# Designing a minibinder for a PrcB family protein

This site poses a problem of mixed chemistry: exposed hydrophobic side chains lie close to charged and polar ones, and a binder has to cover the former without stranding the latter away from water or a partner. The target is a protease complex subunit PrcB family protein from a Clostridiales bacterium, possibly a single domain of it. All structures and binding outcomes here are computed, and none has been measured.

Target sequence: MRKSTHCAPSVINCGARKGCRRVPEVPELEFRSISIFQAPPQVERMVQQQRKEEGAAVYVSDDAVYIVVARGEKPTGGYGIKVVDIKEEGGDFDVHVEYSDPKPGQMVAQVVTHPFAVVKADLKDISRDTSFRFYIDGNRSWVHTARYLGE

Starting binder, 68 residues: DIEEEREKVKKIIKRMGLTADEIENYMSELLEMYKEDKKHRKKYKRILIALAYYMDDKEWLEIIKKLQ

A model of the two together, with the target as the first chain:
């Protein structure tokens, strides 16, 4: 009879419910994009300033981790940014981000925009020294630690 | 509940300084989140309704009425 579930030890160190041989596979981490309208007030206040400049930040608020990435000011609509993956590496985290640009000839709104993304993540065992390494389309960009809000 | 969301949306729009075009882009993103994330559908729909009322946008309200 074949086992269909995860081993007990591996459940603790991953956000997915997959087998006990999680070490050879990248752990699945649960995260989701959220709208700014879903962010806690403390995080929203940080995003208000963050979106004005290209950059990234990590916040902890009420025991949840929020990752913010921003492209700064863009001359038109049609620019995008998305967190596509978060991987744990040696107690730190790699955050993979994709930019998207308007295609040549694409119809876009002719207004200044500030593209950003907010992710709520279920990350465990974060310490003051945990690093979040950001990769934009595969290229290393920023490294940050979490900033604790609401203290 | 919907009245609380409408006030929250209004405050965020004012604090962030969101333009009408930016709001419409976020409404499109929320609709995609609604389609892809069934666990949070009620929340996405409530936010969409609040934004549609803020924008006074009949086309968006018709789109939202067709959602579950």
């Amino acid at each position: 009879m074949r086992k269909s579930t995860h081993c007990a030890p591996s459940v603790i160190n991953c956000g997915a419910r997959k087998g006990c041989r999680r070490v050879p596979e990248v752990p699945e981490l649960e995260f989701r994009s959220i709208s700014i309208f879903q962010a806690p007030p403390q995080v929203e206040r940080m995003v208000q300033q963050q979106r004005k400049e290209e950059g990234a930040a990590v916040y902890v608020s009420d025991d949840a981790v929020y990752i913010v990435v921003a492209r700064g000011e863009k001359p038109t609509g049609g620019y995008g940014i998305k967190v596509v993956d978060i991987k744990e590496e040696g107690g730190d985290f790699d955050v993979h981000v994709e930019y998207s640009d308007p295609k040549p000839g694409q119809m876009v709104a002719q207004v200044v925009t500030h593209p950003f993304a907010v992710v709520k993540a279920d990350l465990k065992d974060i310490s003051r020294d945990t690093s979040f390494r950001f990769y934009i389309d595969g290229n290393r960009s920023w490294v940050h630690t979490a900033r604790y809000l609401g203290e | 509940d919907i009245e609380e969301e409408r006030e929250k949306v209004k405050k965020i729009i004012k604090r962030m300084g969101l333009t009408a075009d930016e709001i419409e882009n976020y409404m499109s993103e929320l609709l995609e989140m609604y389609k892809e994330d069934k666990k949070h559908r009620k929340k996405y729909k409530r936010i969409l309704i609040a934004l549609a009322y803020y924008m006074d946008d009949k086309e968006w309200l018709e789109i939202i009425k067709k959602l579950q």

The binder meets the target with three helices. Helices 1 and 3 flank the target's helical Phe37, while helix 2 reaches toward the target's Arg51 and neighbouring loops. Every substitution is in the binder, and each mutant is compared with the working design, the best so far, which is initially the starting sequence.

## Helices 1 and 3 around target Phe37 and Gln38

The substitution p.Val9His gives a large predicted loss. Val9, in helix 1, rests against the ring of target Phe37, whereas the mutant has no reliably modelled binding position. A bigger, more polar imidazole probably fits poorly in this hydrophobic space, and valine stays.

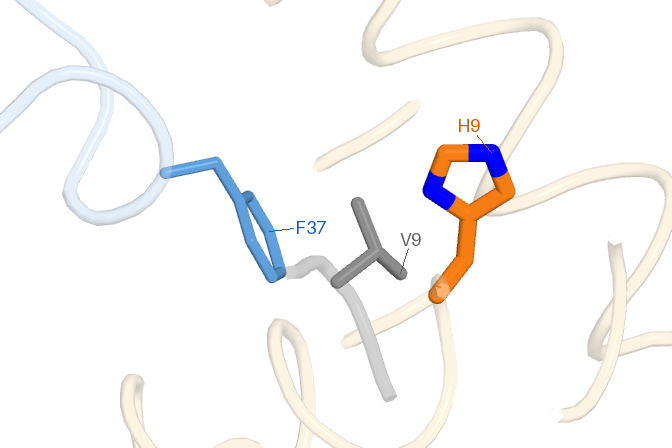
The p.Val9His mutant is laid onto the earlier design's pose beside target Phe37, with the old side chain gray, the new one orange and target residues blue. These views use one predicted model apiece and draw its polar contacts as dashes; some don't hold up in repeat predictions, and the text doesn't count them.

With p.Lys43Glu, the modelled interaction gets much stronger. Lys43, in helix 3, simply lies against target Gln38. Glutamate keeps that contact, adds a hydrogen bond to Gln38 and forms a salt bridge with target Arg32. Replacing a positive charge with a negative one near an arginine plausibly outweighs the contacts lost elsewhere, from binder Lys8, Met16 and Asp21. This mutant becomes the working design.

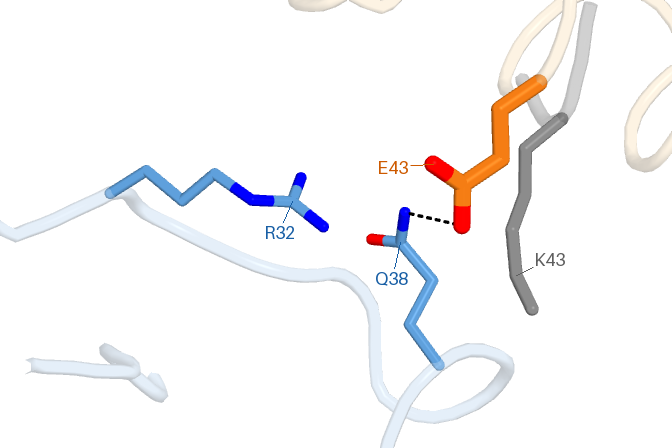
The p.Lys43Glu substitution is shown with target Arg32 and Gln38.

Back in helix 1, p.Ile12Glu is predicted to weaken binding greatly. Ile12 touches target Phe37 and Glu44, and with glutamate the complex cannot be modelled with confidence. The likely cost is lost hydrophobic cover for Phe37, perhaps compounded by repulsion from Glu44.

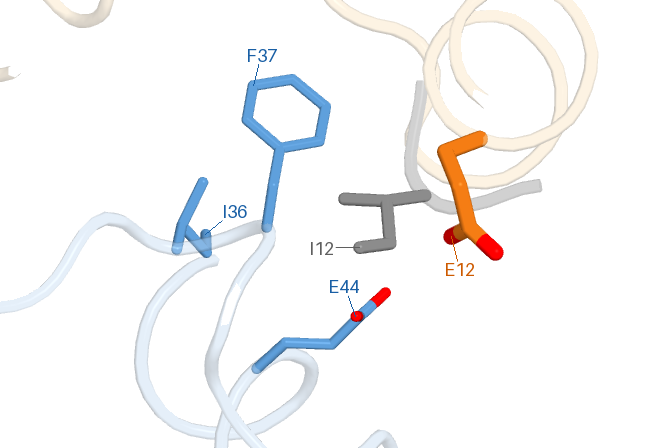
Position 12 in p.Ile12Glu is shown with target Ile36, Phe37 and Glu44.

For p.Lys8Arg, predicted binding is essentially unchanged. In the working design Lys8, in helix 1, only grazes target Phe37, while arginine donates a hydrogen bond to its backbone. Such a bond may be worth little where water can serve equally well, and lysine is retained.

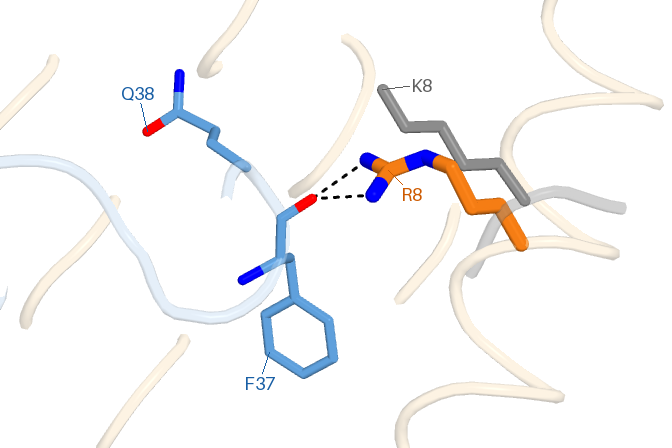
Target Phe37 and Gln38 are drawn beside p.Lys8Arg.

A large predicted loss follows p.Glu43Ser. Serine still hydrogen-bonds to target Gln38, but it gives up glutamate's close fit against that residue and the salt bridge to Arg32. New contacts elsewhere, including a salt bridge from binder Glu36 to target Lys82, do not compensate. A hydrogen bond alone seems insufficient at position 43, so glutamate stays.

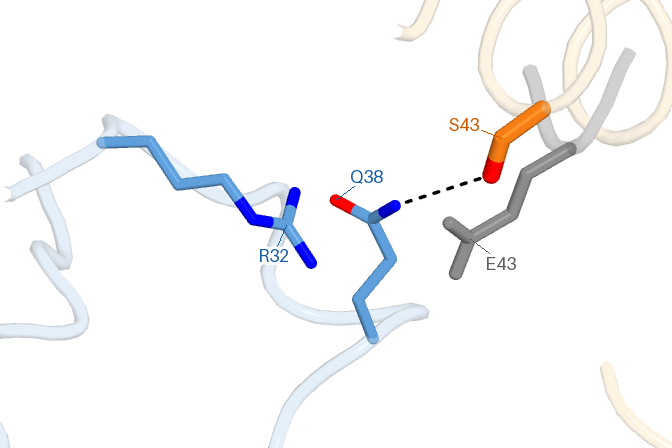
The p.Glu43Ser substitution is shown with target Arg32 and Gln38.

## The charged rim and the adjoining hydrophobic patch

Under p.Arg15Tyr/p.His40Trp, the modelled interaction gets much weaker. In helix 1, Arg15 forms a salt bridge with target Glu44, which tyrosine exchanges for contact with Arg45. In the binder's loop before helix 3, tryptophan lies against target Arg32 just as histidine does. Binder Met16 and Met33 also lose contact with target Glu44 and Ser35, respectively. The missing salt bridge or the added bulk could be responsible, and neither substitution is kept.

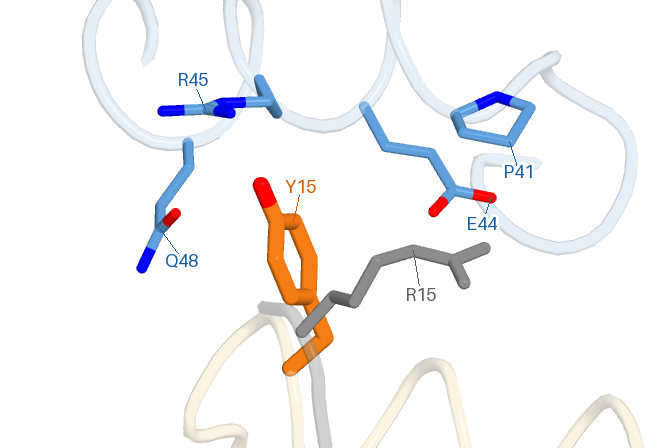
The p.Arg15Tyr substitution is shown with target Pro41, Glu44, Arg45 and Gln48.

The pair p.Glu22Val/p.Leu51Phe likewise brings a large predicted loss. In the working design, Glu22 in helix 2 pairs with target Arg51, and the binder's Leu51 in helix 3 touches target Phe37. The mutant yields no dependable pose. It removes a charge and enlarges a hydrophobic side chain at once, so the two effects cannot be separated here.

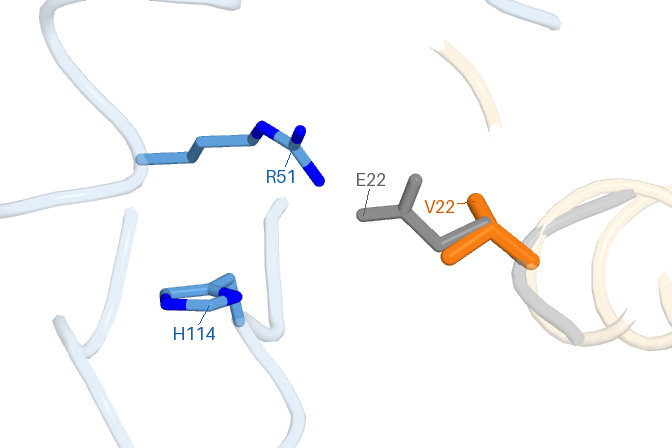
The p.Glu22Val substitution, laid onto the earlier design's pose, is shown with target Arg51 and His114.

With p.Ile12His, predicted binding weakens sharply. Isoleucine's contacts with target Phe37 and Glu44 give way to an uncertain placement of the binder. Since histidine is mostly neutral, charge repulsion cannot explain both results at position 12. A need for a well-fitting aliphatic side chain would.

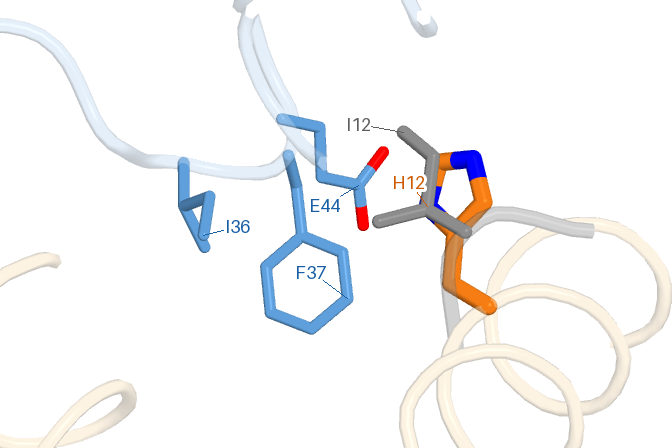
Target Ile36, Phe37 and Glu44 are drawn around p.Ile12His.

The substitution p.Glu22Gly is predicted to weaken binding severely. Glycine has no side chain to continue the salt bridge with target Arg51, and no convincing complex emerges. It may also loosen helix 2, so charge need not be the whole explanation.

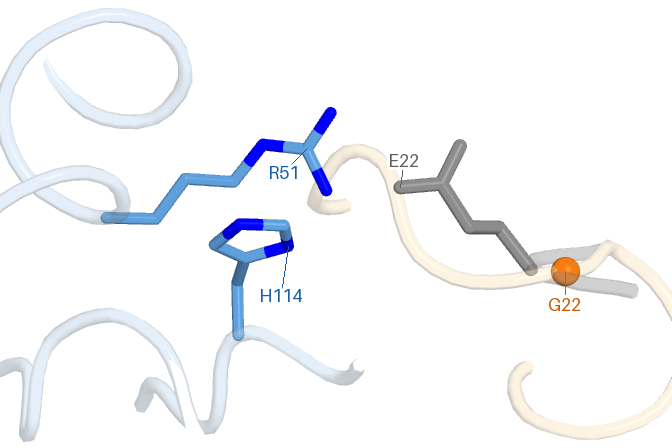
The p.Glu22Gly mutant is laid onto the earlier design's pose near target Arg51 and His114.

Further along helix 2, p.Tyr26Met gives a clear predicted gain. Tyrosine and methionine touch the same target residues, Ile36, Phe37 and Phe116, so those contacts alone do not explain it. The slimmer, flexible side chain may let its neighbours settle. Binder Met16 regains its contact and backbone hydrogen bond with target Arg51, and Asp21 returns to target Val111, although Met33 leaves target Ser35. The working design now carries Glu43 and Met26.

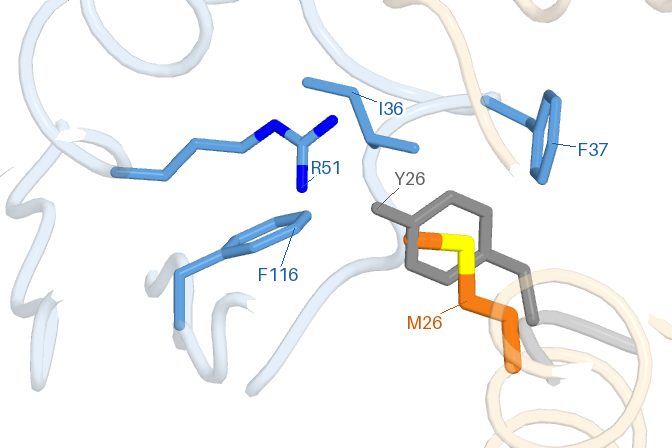
The p.Tyr26Met substitution is shown with target Ile36, Phe37, Arg51 and Phe116.

For p.Glu22Met, the modelled interaction gets far weaker. The salt bridge with target Arg51 is no longer possible, and the binder's position becomes unreliable. Methionine is long and comfortable in a helix, which suggests that the missing carboxylate matters more than reach or helix stability.

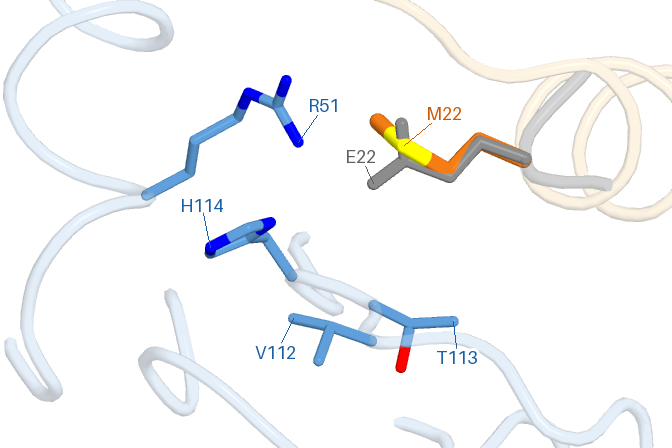
The p.Glu22Met mutant is laid onto the earlier design's pose beside target Arg51, Val112, Thr113 and His114.

On its own, p.Leu51Phe produces a large predicted loss. Phenylalanine touches target Phe37 as leucine does, but binder Val9 loses Phe37 and Met26 loses target Ile36, while Met16 gains target Phe116. The larger ring appears to disturb the surrounding fit. It could therefore also have contributed to the loss when paired with Val22.

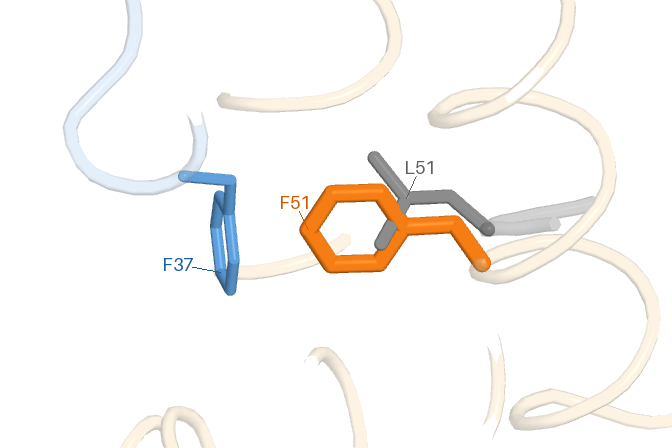
Binder substitution p.Leu51Phe is shown beside target Phe37.

The combination p.Arg15Tyr/p.Glu43Gln leaves predicted binding about level. Arg15 gives up its salt bridge with target Glu44 and a backbone hydrogen bond to Gln48, while tyrosine lies along Glu44, Arg45 and Gln48. Glutamine at 43 preserves the hydrogen bond and close contact with target Gln38, and by this stage Glu43 shows no salt bridge to Arg32 anyway. Neither charge seems indispensable, although the substitutions could offset each other. This casts suspicion on Trp40 in the earlier Tyr15 mutant, without isolating it. The working design is unchanged.

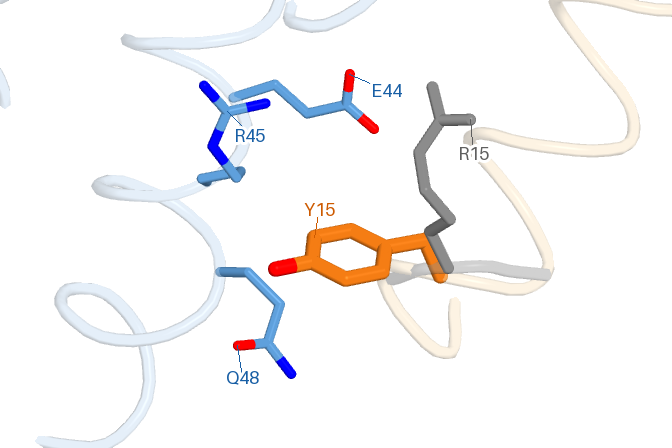
Target Glu44, Arg45 and Gln48 are drawn with p.Arg15Tyr.

With p.Glu22Arg comes a steep predicted loss. A positive charge replaces the acidic partner of target Arg51, and no trustworthy pose is found. Repulsion may contribute, but what valine, glycine, methionine and arginine share here is the absence of a carboxylate.

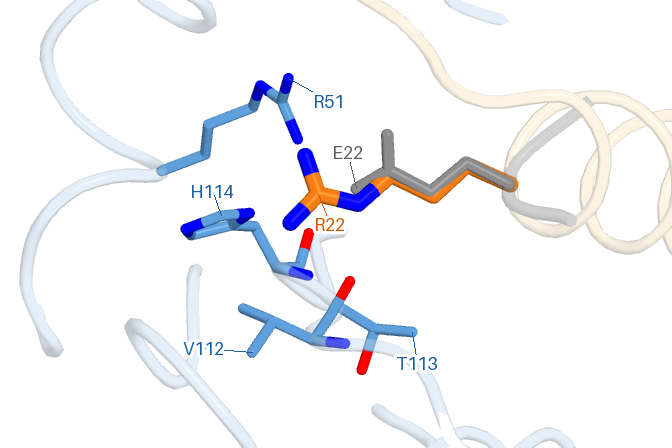
The p.Glu22Arg mutant is laid onto the earlier design's pose near target Arg51, Val112, Thr113 and His114.

## Helix 2 beside the target's glycine loop

The pair p.Asn25Glu/p.Ser28Gln is predicted to strengthen binding. Neither original residue in helix 2 touches the target consistently. Glu25 reaches the backbone of target Gly78 with a hydrogen bond, Gln28 still has no lasting contact, and binder Met16 gains target Phe116. The new bond is a plausible cause, but both new residues also favor helices more than those they replace, so neither can take sole credit. Both join the working design.

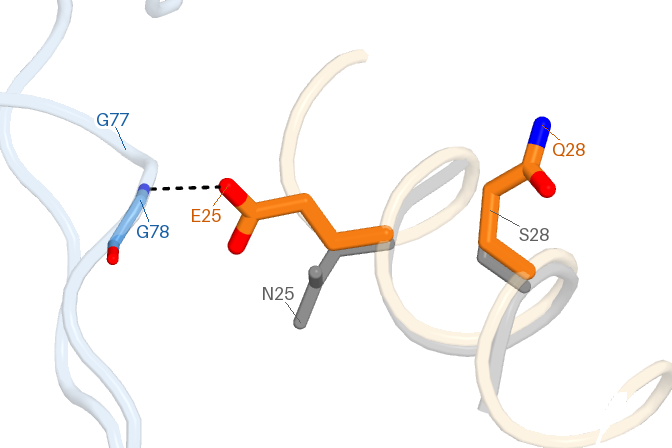
The p.Asn25Glu/p.Ser28Gln substitutions are shown with target Gly77 and Gly78.

## Helices 1 and 3 along the target's helical face

The modelled interaction gets much weaker with p.Met16Gln. Met16, in helix 1, nestles among target Ile36, Gln48, Arg51 and Phe116, and its backbone hydrogen-bonds to Arg51. Glutamine keeps Gln48 but otherwise turns to target Glu44, with which it forms a hydrogen bond. In helix 2, Asp21 loses target Ala109, and Glu22 and Glu25 lose their bonds to the backbones of target His114 and Gly78. Salt bridges gained elsewhere do not make up for this. The polar amide apparently cannot replace methionine as a hydrophobic anchor, despite its similar length.

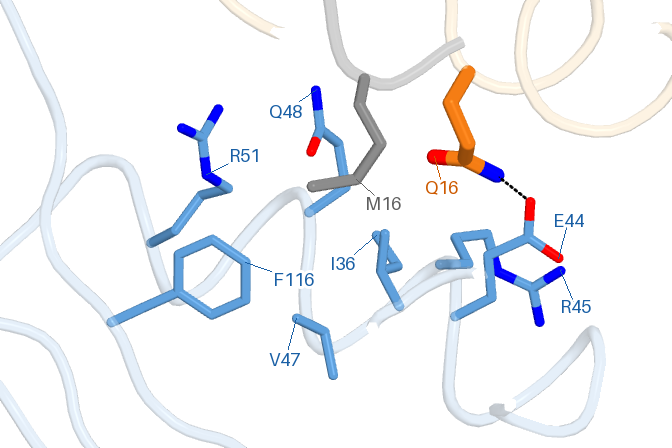
The p.Met16Gln substitution is shown with target Ile36, Glu44, Arg45, Val47, Gln48, Arg51 and Phe116.

For p.Lys8Tyr/p.Leu51Val, the result is a plain predicted loss. Lys8, here hydrogen-bonded to the backbone of target Phe37, becomes a tyrosine that bonds to the backbone of Ala39 and rests against Pro41. Val51 still touches Phe37. Elsewhere, binder Arg15 comes close to the like-charged target Arg45, and Glu43 loses its close fit against target Gln38. Tyrosine may shift helix 1, or valine may underfill leucine's space, and neither is carried forward.

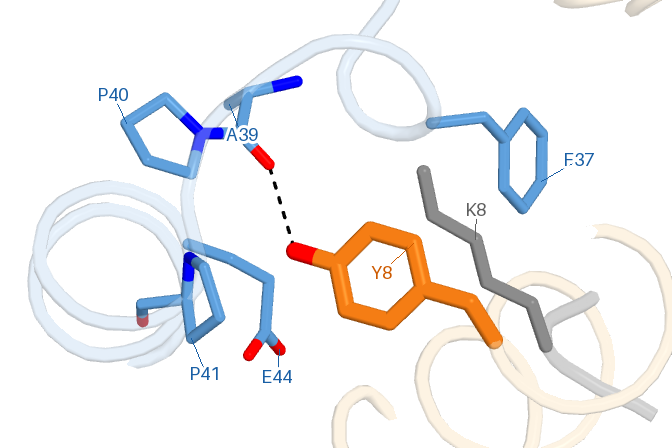
The p.Lys8Tyr substitution is shown with target Phe37, Ala39, Pro40, Pro41 and Glu44.

## What this target wants from a binder

The best design overall is p.Asn25Glu/p.Tyr26Met/p.Ser28Gln/p.Lys43Glu. Its interface is confidently modelled, and its predicted binding is much stronger than that of the starting design.

Final sequence: DIEEEREKVKKIIKRMGLTADEIEEMMQELLEMYKEDKKHRKEYKRILIALAYYMDDKEWLEIIKKLQ

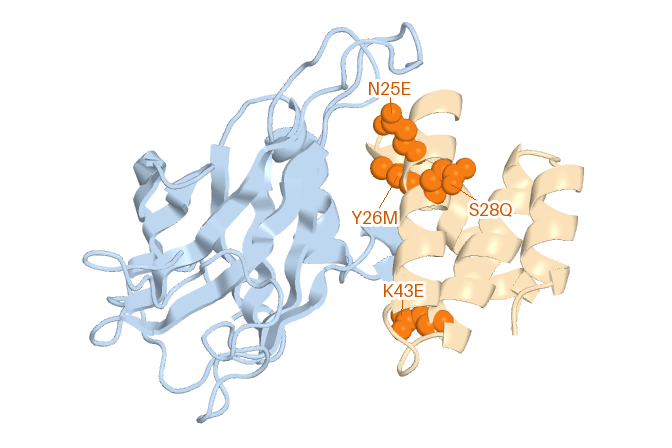
The whole final complex shows the target in pale blue and the binder in pale orange, with side chains that differ from the start as orange spheres.

The predictions favor a snug aliphatic collar around target Phe37, formed by binder Val9, Ile12 and Leu51 together with the unvaried Ile13 and Ile47. They also favor flexible, hydrophobic methionines at binder positions 16 and 26, covering target Ile36 and Phe116.

Around this core, the models prefer glutamate at binder position 22, facing target Arg51. Position 43 appears to need a long polar side chain that both lies against target Gln38 and hydrogen-bonds to it, with glutamate preferred to lysine or serine and glutamine a possible alternative. Glu25, reaching the backbone of target Gly78, is favored in combination with Gln28. Position 8 accepts lysine or arginine, and position 15 may tolerate tyrosine.

The predictions argue against polar residues at binder positions 9, 12 and 16, phenylalanine at 51, and any loss of the acid at 22. New polar contacts at the rim do not appear to repay a disturbed hydrophobic core.